Substitutions in a helical minibinder against a SUKH superfamily protein

The surface covered by the binder was made largely of loops, with a few residues from neighbouring strands and a helix. It offered aromatic rings, a leucine, several small or polar side chains and an arginine. The target was a SUKH superfamily protein from Streptomycetaceae, possibly a single domain of it, and the binder was a 71-residue miniprotein with three helices. All structures here were modelled, so every effect on binding is a prediction and none is a measurement.

Target sequence: MTDLSSIAAFLGRPAPVDDADAYEELEGKWGLRLPEDFKDLTLAYGDQSIAGYLTIFGPELYRDGHPESMREALERSRWIPHPILPSAGGMLHWGHTPYSDQLFLVPRPDGRWTVSAWVLTHAEWIDYELTCVEWLRAALAEEVAAEWLPAWEGNFDLD

Starting binder sequence: SEEEEEKEEEIKKLLRKIVKVFKKLEGKKSEEVWNKMFAAFLALLNSDMSDEEIIKELRKILEPLEKLYEQ

Computed backbone of the complex, before any changes:
Amino acid sequence: MTDLSSIAAFLGRPAPVDDADAYEELEGKWGLRLPEDFKDLTLAYGDQSIAGYLTIFGPELYRDGHPESMREALERSRWIPHPILPSAGGMLHWGHTPYSDQLFLVPRPDGRWTVSAWVLTHAEWIDYELTCVEWLRAALAEEVAAEWLPAWEGNFDLD
Amino acid sequence: SEEEEEKEEEIKKLLRKIVKVFKKLEGKKSEEVWNKMFAAFLALLNSDMSDEEIIKELRKILEPLEKLYEQ
């Protein structure tokens, strides 16, 4: 069970959602298991935008085909260095901003999934070497990604 | 090659300029400005375009954004 207390300190407690099988169909379709910390995080806080700016995908957006609608264009971009799930060995596309910065989780040989971003606003691929929970906490605390995410100024509203 | 590297650097420079101008237009944002940002995104993601074609598209996007900023 993933400890989300560090996220809750910024975003508040999520509304209770009892959907333990939320990703089961997607995992079956893709033929792999998604990271448990990602599933726990996005069940709690996904399918929403933080401060109207950072959208984190959750089960609803994946079921609606939102990340899939972008996959081929992103995969064929010369700036994106890895395939994107469900492509074999691909990374997970899990968020974006209104300026088309893109968040990914990249599977590593040691079994961890770490955050990378294509930051369109700086024309830059950035590897953070953090899990999704570690990265999100750090981003909300302005310890990472401050050059392309807003100064939150205490606004962590979810919508 | 050095020519390919120069074109890649120019693309990155144009993108940064477009985004910088767009962010400075906080009170002047409109559907047209959003569409220009989206077009820049699509130009970058379109692997079939040559670097020269991408540069031309980005310059076409940047010019009107700079005019909006000056107003």
């Amino acid at each position: 069970m993933t400890d989300l207390s560090s996220i809750a300190a910024f975003l508040g407690r999520p509304a209770p959602v009892d959907d333990a099988d939320a990703y089961e169909e997607l995992e079956g379709k893709w033929g792999l298991r998604l990271p448990e910390d990602f599933k726990d995080l996005t069940l709690a806080y996904g399918d929403q935008s933080i401060a109207g700016y950072l959208t984190i995908f959750g089960p609803e957006l994946y079921r609606d085909g939102h990340p899939e609608s972008m996959r081929e264009a992103l995969e064929r971009s010369r700036w994106i260095p890895h395939p994107i799930l469900p492509s074999a060995g691909g990374m997970l596309h899990w968020g974006h901003t209104p300026y088309s910065d893109q968040l990914f989780l990249v599977p590593r040989p040691d079994g961890r999934w770490t955050v990378s971003a294509w930051v369109l606003t700086h024309a830059e691929w950035i590897d953070y070497e953090l899990t999704c929970v570690e990265w999100l906490r750090a981003a909300l605390a302005e310890e990472v990604a401050a050059e392309w995410l807003p100064a939150w100024e205490g606004n962590f509203d979810l919508d | 090659s050095e020519e390919e590297e120069e074109k890649e650097e120019e693309i990155k420079k144009l993108l940064r300029k477009i985004v910088k101008v767009f962010k400075k237009l906080e009170g002047k944002k409109s559907e047209e400005v959003w569409n220009k940002m989206f077009a820049a995104f699509l130009a970058l993601l379109n692997s079939d375009m040559s670097d020269e074609e991408i540069i031309k598209e980005l310059r076409k996007i940047l010019e009107p954004l700079e005019k909006l900023y000056e107003q």

Each step made one substitution in the incumbent, the best design up to that point, and was compared with it. The first incumbent was the starting design, which could not be placed on the target with confidence, so its residues had no assignable contacts.

Step 1 was R16K, exchanging one positive side chain for another in the binder's first helix. The two designs performed about equally in silico. The variant also lacked a reliable pose, and so conservative a change probably offered the target little that was new.

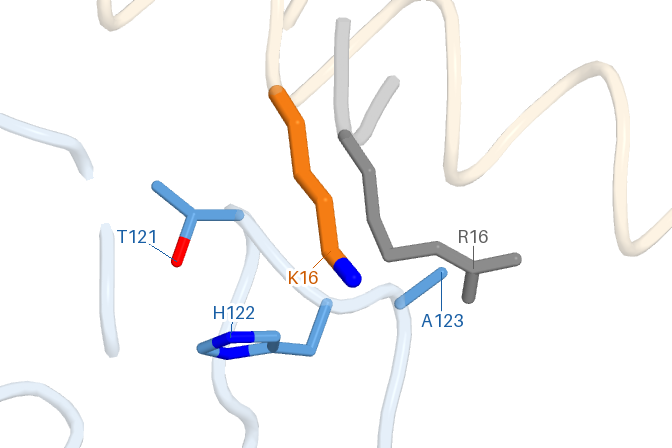
R16K near target T121, H122 and A123, with the old side chain in gray, the new one in orange and the target's residues in blue. Each close-up shows one of several predicted models, with close polar atoms joined by dashes; the description keeps to bonds found in a majority of the models.

Step 2, E8D, shortened an acidic residue of the same helix by one carbon. The predicted stability of the complex was essentially unchanged. The binder's placement stayed uncertain with the charge held closer to the backbone.

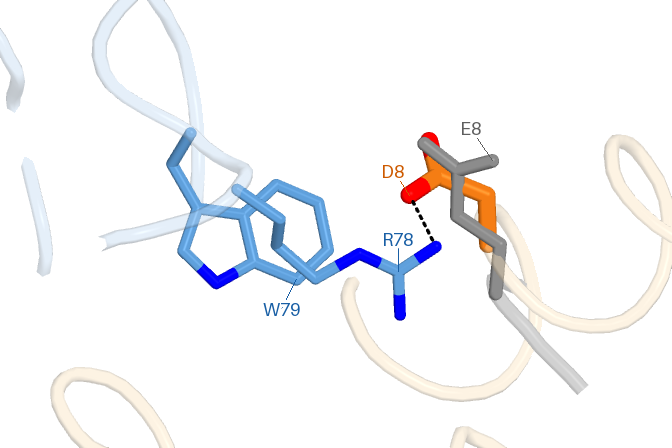
E8D with target R78 and W79.

Step 3 moved to the second helix, where F41Y added a hydroxyl to an aromatic ring that had no known partner. The variant held level with the incumbent in silico. Y41 did pack against target S100 and L120, but a contact appearing in a model need not bring an overall gain.

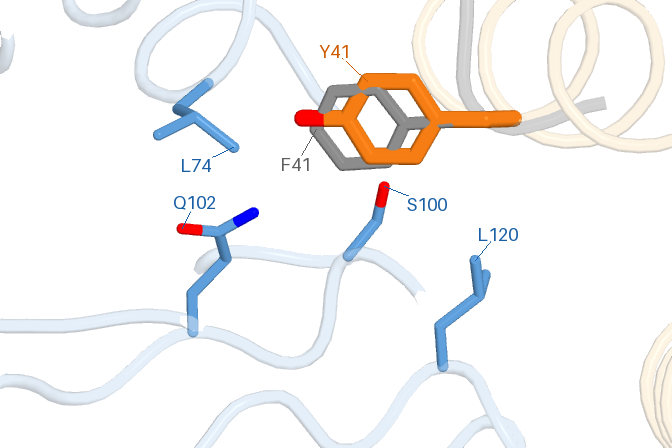
F41Y among target L74, S100, Q102 and L120.

In step 4, F41K replaced the same ring with a flexible, positively charged chain. This was predicted neither to stabilize nor to destabilize the complex appreciably. K41 lay against target S100 and L120 and formed a hydrogen bond to S100. Such a bond may only repay the cost of taking a charged group away from water.

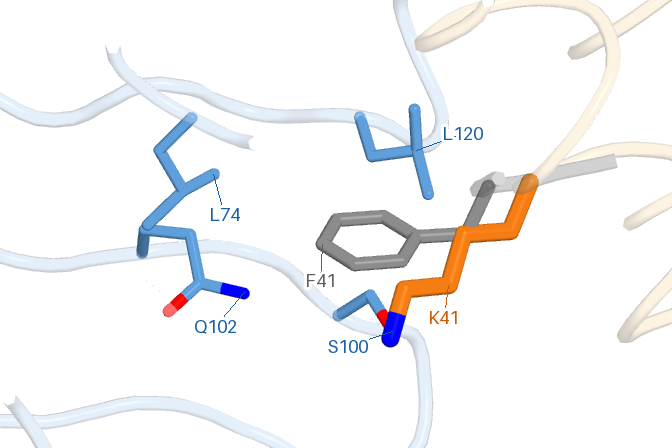
F41K alongside target L74, S100, Q102 and L120.

Step 5 tried F41L, keeping the position hydrophobic with a smaller side chain. The result in silico was another tie. L41 made no persistent contact with the target. Since aromatic, charged and aliphatic residues had fared alike, position 41 did not seem to be what limited the starting design.

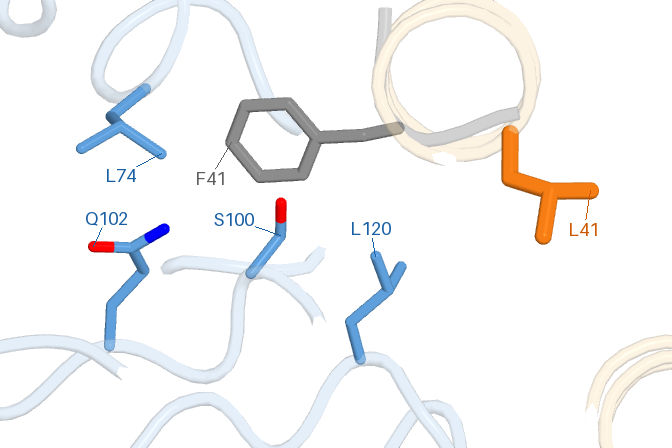
F41L shown with target L74, S100, Q102 and L120.

Step 6, L15G, removed a hydrophobic side chain from the first helix, again one without assigned contacts. The variant underperformed in silico. It had no dependable pose to inspect, but glycine both weakens helices and leaves nothing to pack, and either effect could have contributed.

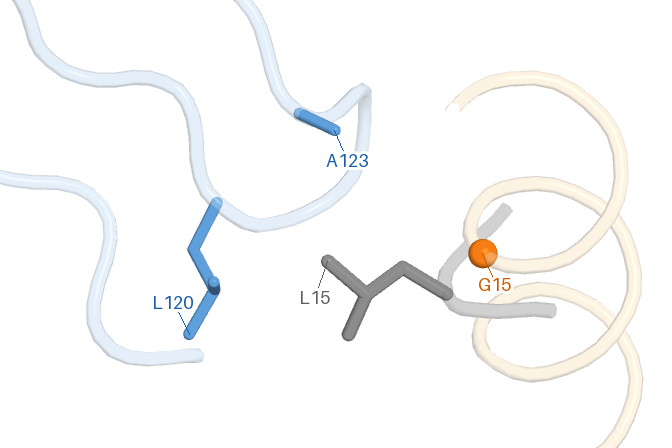
L15G with target L120 and A123.

Step 7 was K23Y, which put an aromatic ring in place of a lysine near the end of the first helix. Its predicted effect on the complex was roughly neutral. Y23 rested against target Y99, a reasonable pairing of rings that was apparently too little to improve the design.

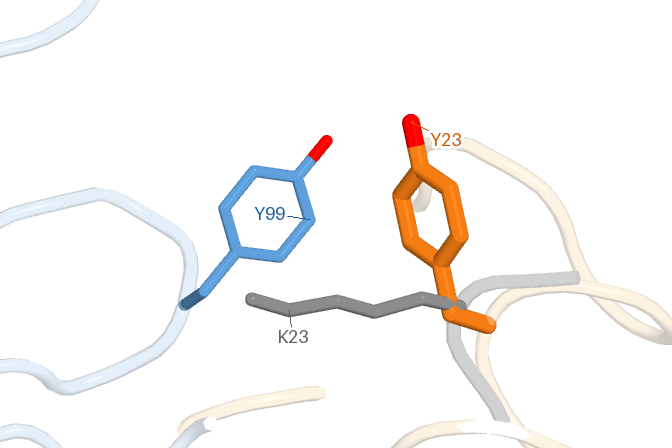
K23Y near target Y99, with the old binder superposed on the new pose.

Step 8, K12W, exchanged another lysine of that helix for the largest aromatic residue. It was predicted to destabilize the complex. The pose remained unresolved, so no contact explained the loss, although a rigid indole is generally harder to accommodate than a flexible lysine.

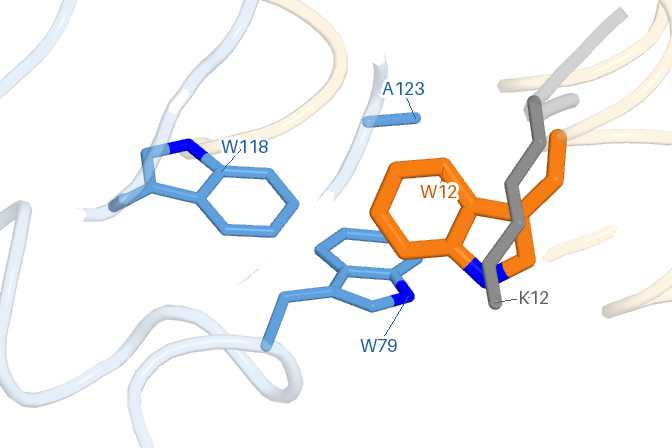
K12W with target W79, W118 and A123.

In step 9, L45Q made a hydrophobic position late in the second helix polar. The variant neither outperformed nor underperformed in silico. It too could not be placed reliably, and the starting design remained the incumbent.

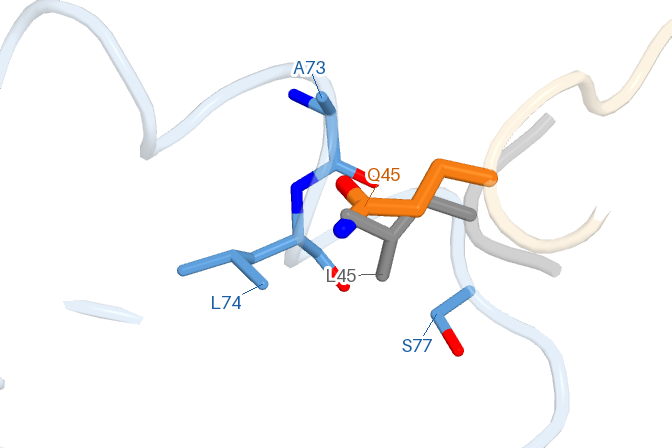
L45Q near target A73, L74 and S77.

Step 10, M37A, trimmed a methionine in the second helix to a methyl group. This design outperformed the incumbent in silico and replaced it. The binder now had a defined pose, yet A37 itself made no steady contact with the target, which suggested an indirect benefit. Alanine favors helices, and removing the long side chain may have let the binder's helices settle differently.

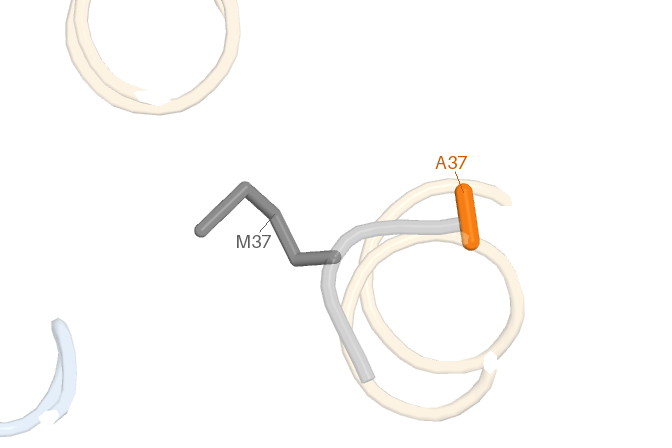
M37A, with the old binder overlaid on the new pose and no target residue near enough to be drawn.

Step 11 returned to position 41 with F41Q, now in the design carrying M37A, where F41 only grazed target L120. The substitution was predicted to destabilize the complex, and the defined pose was lost. So marginal a contact hardly explained this. F41 may have helped support the new arrangement, while the earlier substitutions there, including the charged lysine, had been judged against a design with no settled pose to lose.

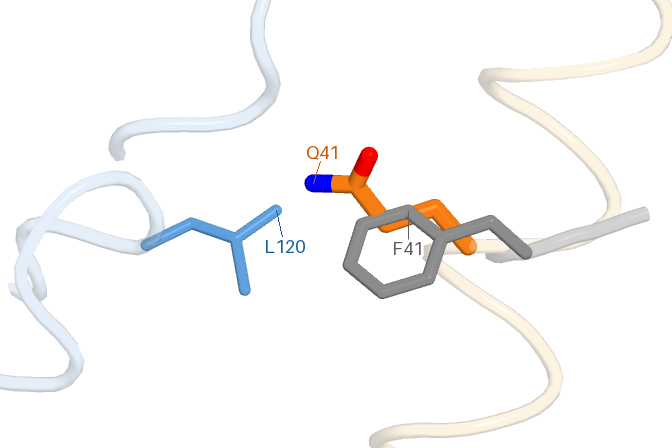
F41Q beside target L120.

Step 12 was D51W in the third helix, where the aspartate formed a salt bridge with target R78. The variant underperformed by a wide margin in silico. It could no longer be positioned with confidence. Losing the charge pair was a likely cause, though the added bulk or a disturbance at the start of the helix could also have mattered.

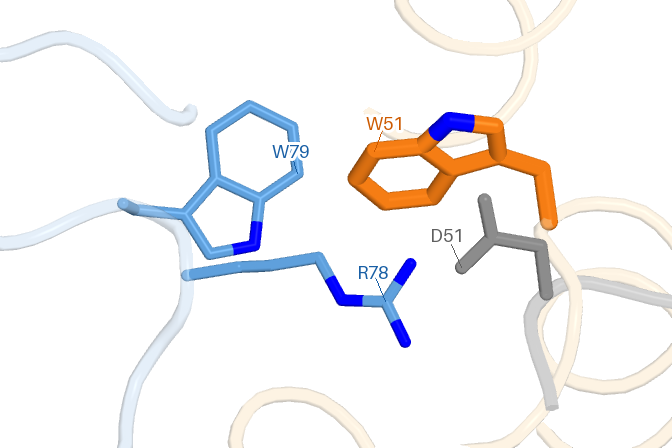
D51W with target R78 and W79.

Step 13, F38R, put a positive charge in place of a second-helix ring that packed against target Y99. A less stable complex was predicted. The pose again became uncertain. Arginine can stack on tyrosine, but here it seemed a poor replacement for the nonpolar face of phenylalanine.

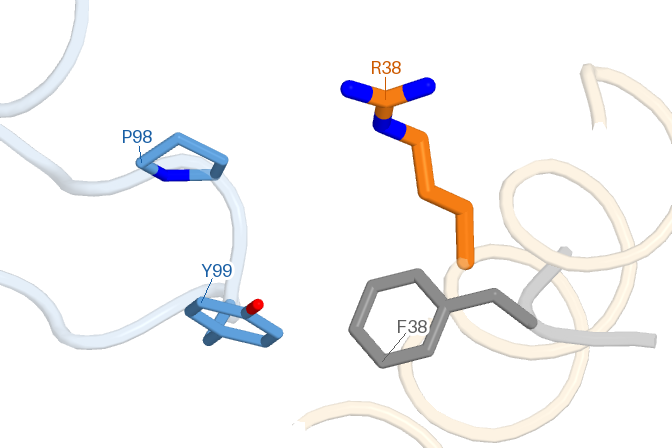
F38R near target P98 and Y99.

Step 14, E8G, removed a side chain that lay against target W79. The design ran about even with the incumbent in silico. G8 kept no regular contact with the target, and further along the helix binder V19 lost its packing on target L120. Neither contact appeared essential at this stage, and the incumbent still carried M37A alone.

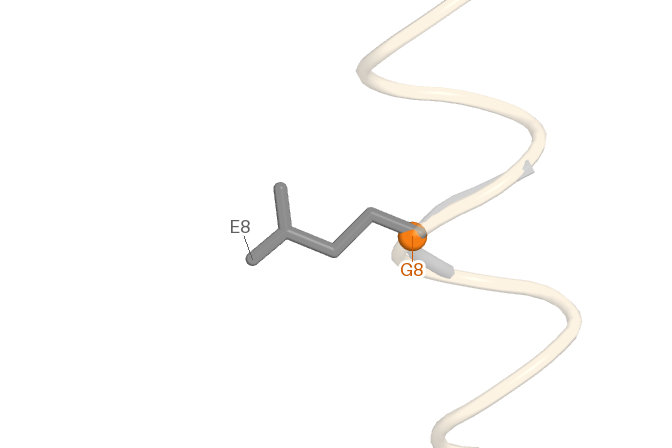
E8G, with the old binder laid over the new pose and no target residue close enough to show.

Step 15 was L45I, replacing a leucine that packed against target L120 with its isomer. The substitution was predicted to stabilize the complex greatly, and the variant became the incumbent. I45 packed against the same L120, so the identity of its partner did not explain the gain. Isoleucine branches closer to the backbone and has fewer favorable conformations, which may have given a closer fit. Glutamine had made no difference here, but only in the unsettled starting design.

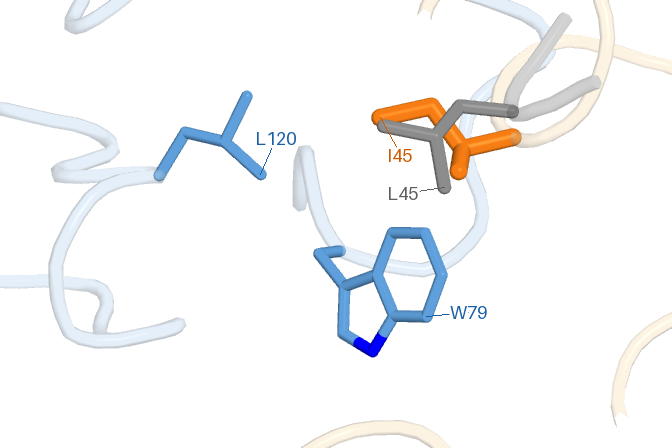
L45I with target W79 and L120.

Step 16 made the same exchange in the first helix, L15I, at a residue that touched target W79, L120 and A123. The variant outperformed in silico and was carried forward with M37A/L45I. I15 kept those partners, while polar contacts appeared elsewhere: binder E8 formed a salt bridge with target R78, the backbone of binder I45 hydrogen-bonded to target W79, and binder N46 hydrogen-bonded to target S77. The new shape may have seated both helices better. Together with the loss on glycine, this suggested that position 15 needed a well-fitting hydrophobic side chain.

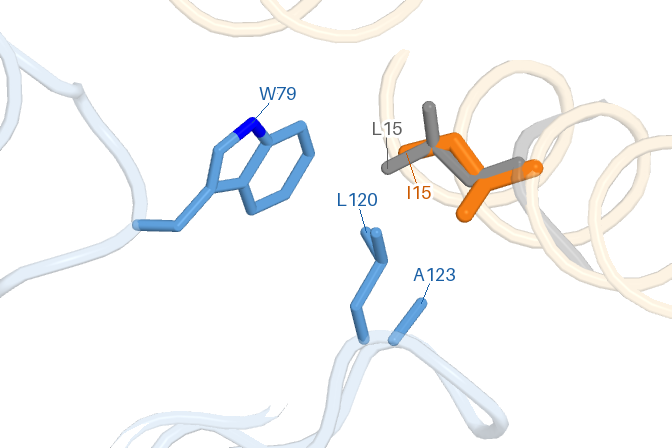
L15I among target W79, L120 and A123.

Step 17, V19L, enlarged a first-helix residue that sat against target L120 and T121. It underperformed the incumbent in silico. L19 kept those contacts and also reached target Y99, and binder R16 gained a hydrogen bond to the backbone of target H122, while the salt bridge between binder E8 and target R78 disappeared. The longer side chain may have nudged the helix out of its preferred position, so that touching more of the target did not mean fitting it better.

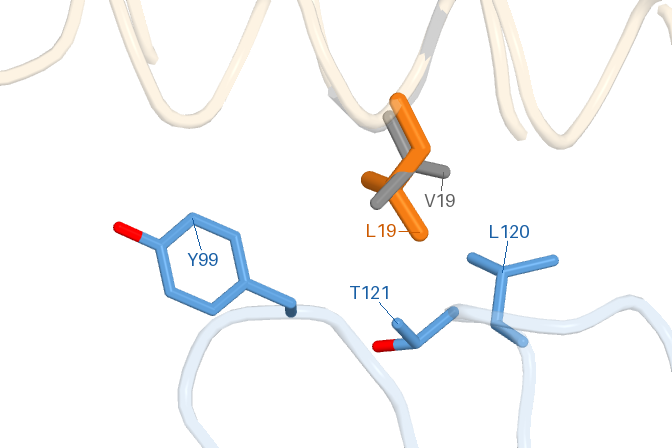
V19L with target Y99, L120 and T121.

Step 18, E8I, placed a hydrophobic residue where glutamate paired with target R78 and packed on target W79. Little change in the stability of the complex was predicted, and the incumbent stayed. I8 retained the packing but could not form the salt bridge, and binder E26 gained packing against target Y99. These changes may have offset one another, but since aspartate and glycine had also been neutral, position 8 was more probably just tolerant.

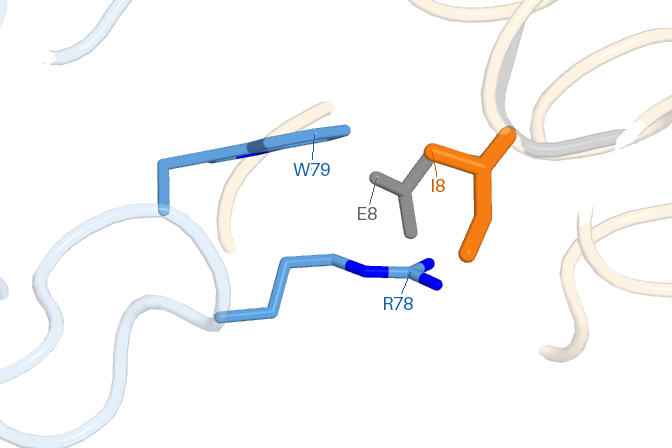
E8I beside target R78 and W79.

The best design overall was the one from step 16, L15I/M37A/L45I. It far outperformed the starting design in silico and had a confidently predicted interface.

Final binder sequence: SEEEEEKEEEIKKLIRKIVKVFKKLEGKKSEEVWNKAFAAFLALINSDMSDEEIIKELRKILEPLEKLYEQ

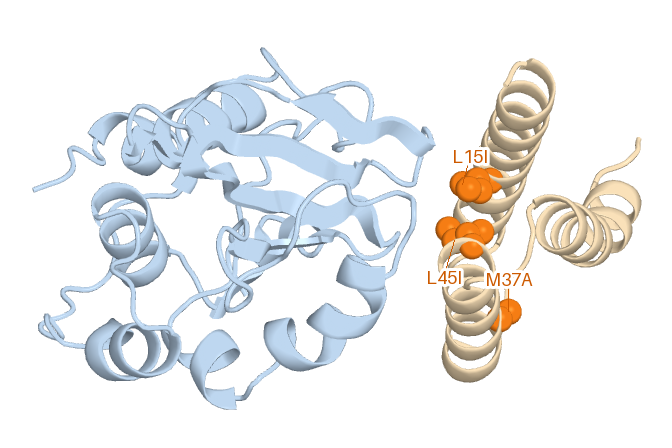
The whole final complex, with the target in pale blue, the binder in pale orange and the side chains that differ from the start as orange spheres.

The predictions favor a binder that covers target W79, L120 and A123 with compact hydrophobic side chains. Isoleucine was preferred to leucine at binder position 15, which touched all of them, and at position 45, whose contact in the final model was a backbone hydrogen bond to W79. Valine was preferred to leucine at position 19, against target L120 and T121. Binder I11 and K12 also packed on W79, and R16 on H122.

Around target Y99, the predictions favor keeping the binder's aromatic F38. It was accompanied there by W34, K23 and a hydrogen bond from E26, while binder L42 lay against target S100 and N46 hydrogen-bonded to target S77. Of these companions, only K23 was varied. For target R78, aspartate at binder position 51 was strongly favored over tryptophan, whereas the acid at position 8 appeared dispensable. Alanine was favored over methionine at position 37, despite making no steady contact.

The choices to avoid, on these predictions, were tryptophan at binder positions 12 and 51, glycine at 15, leucine at 19, arginine at 38 and glutamine at 41. The modelled gains came from trimming or reshaping hydrophobic side chains, and none came from making one larger.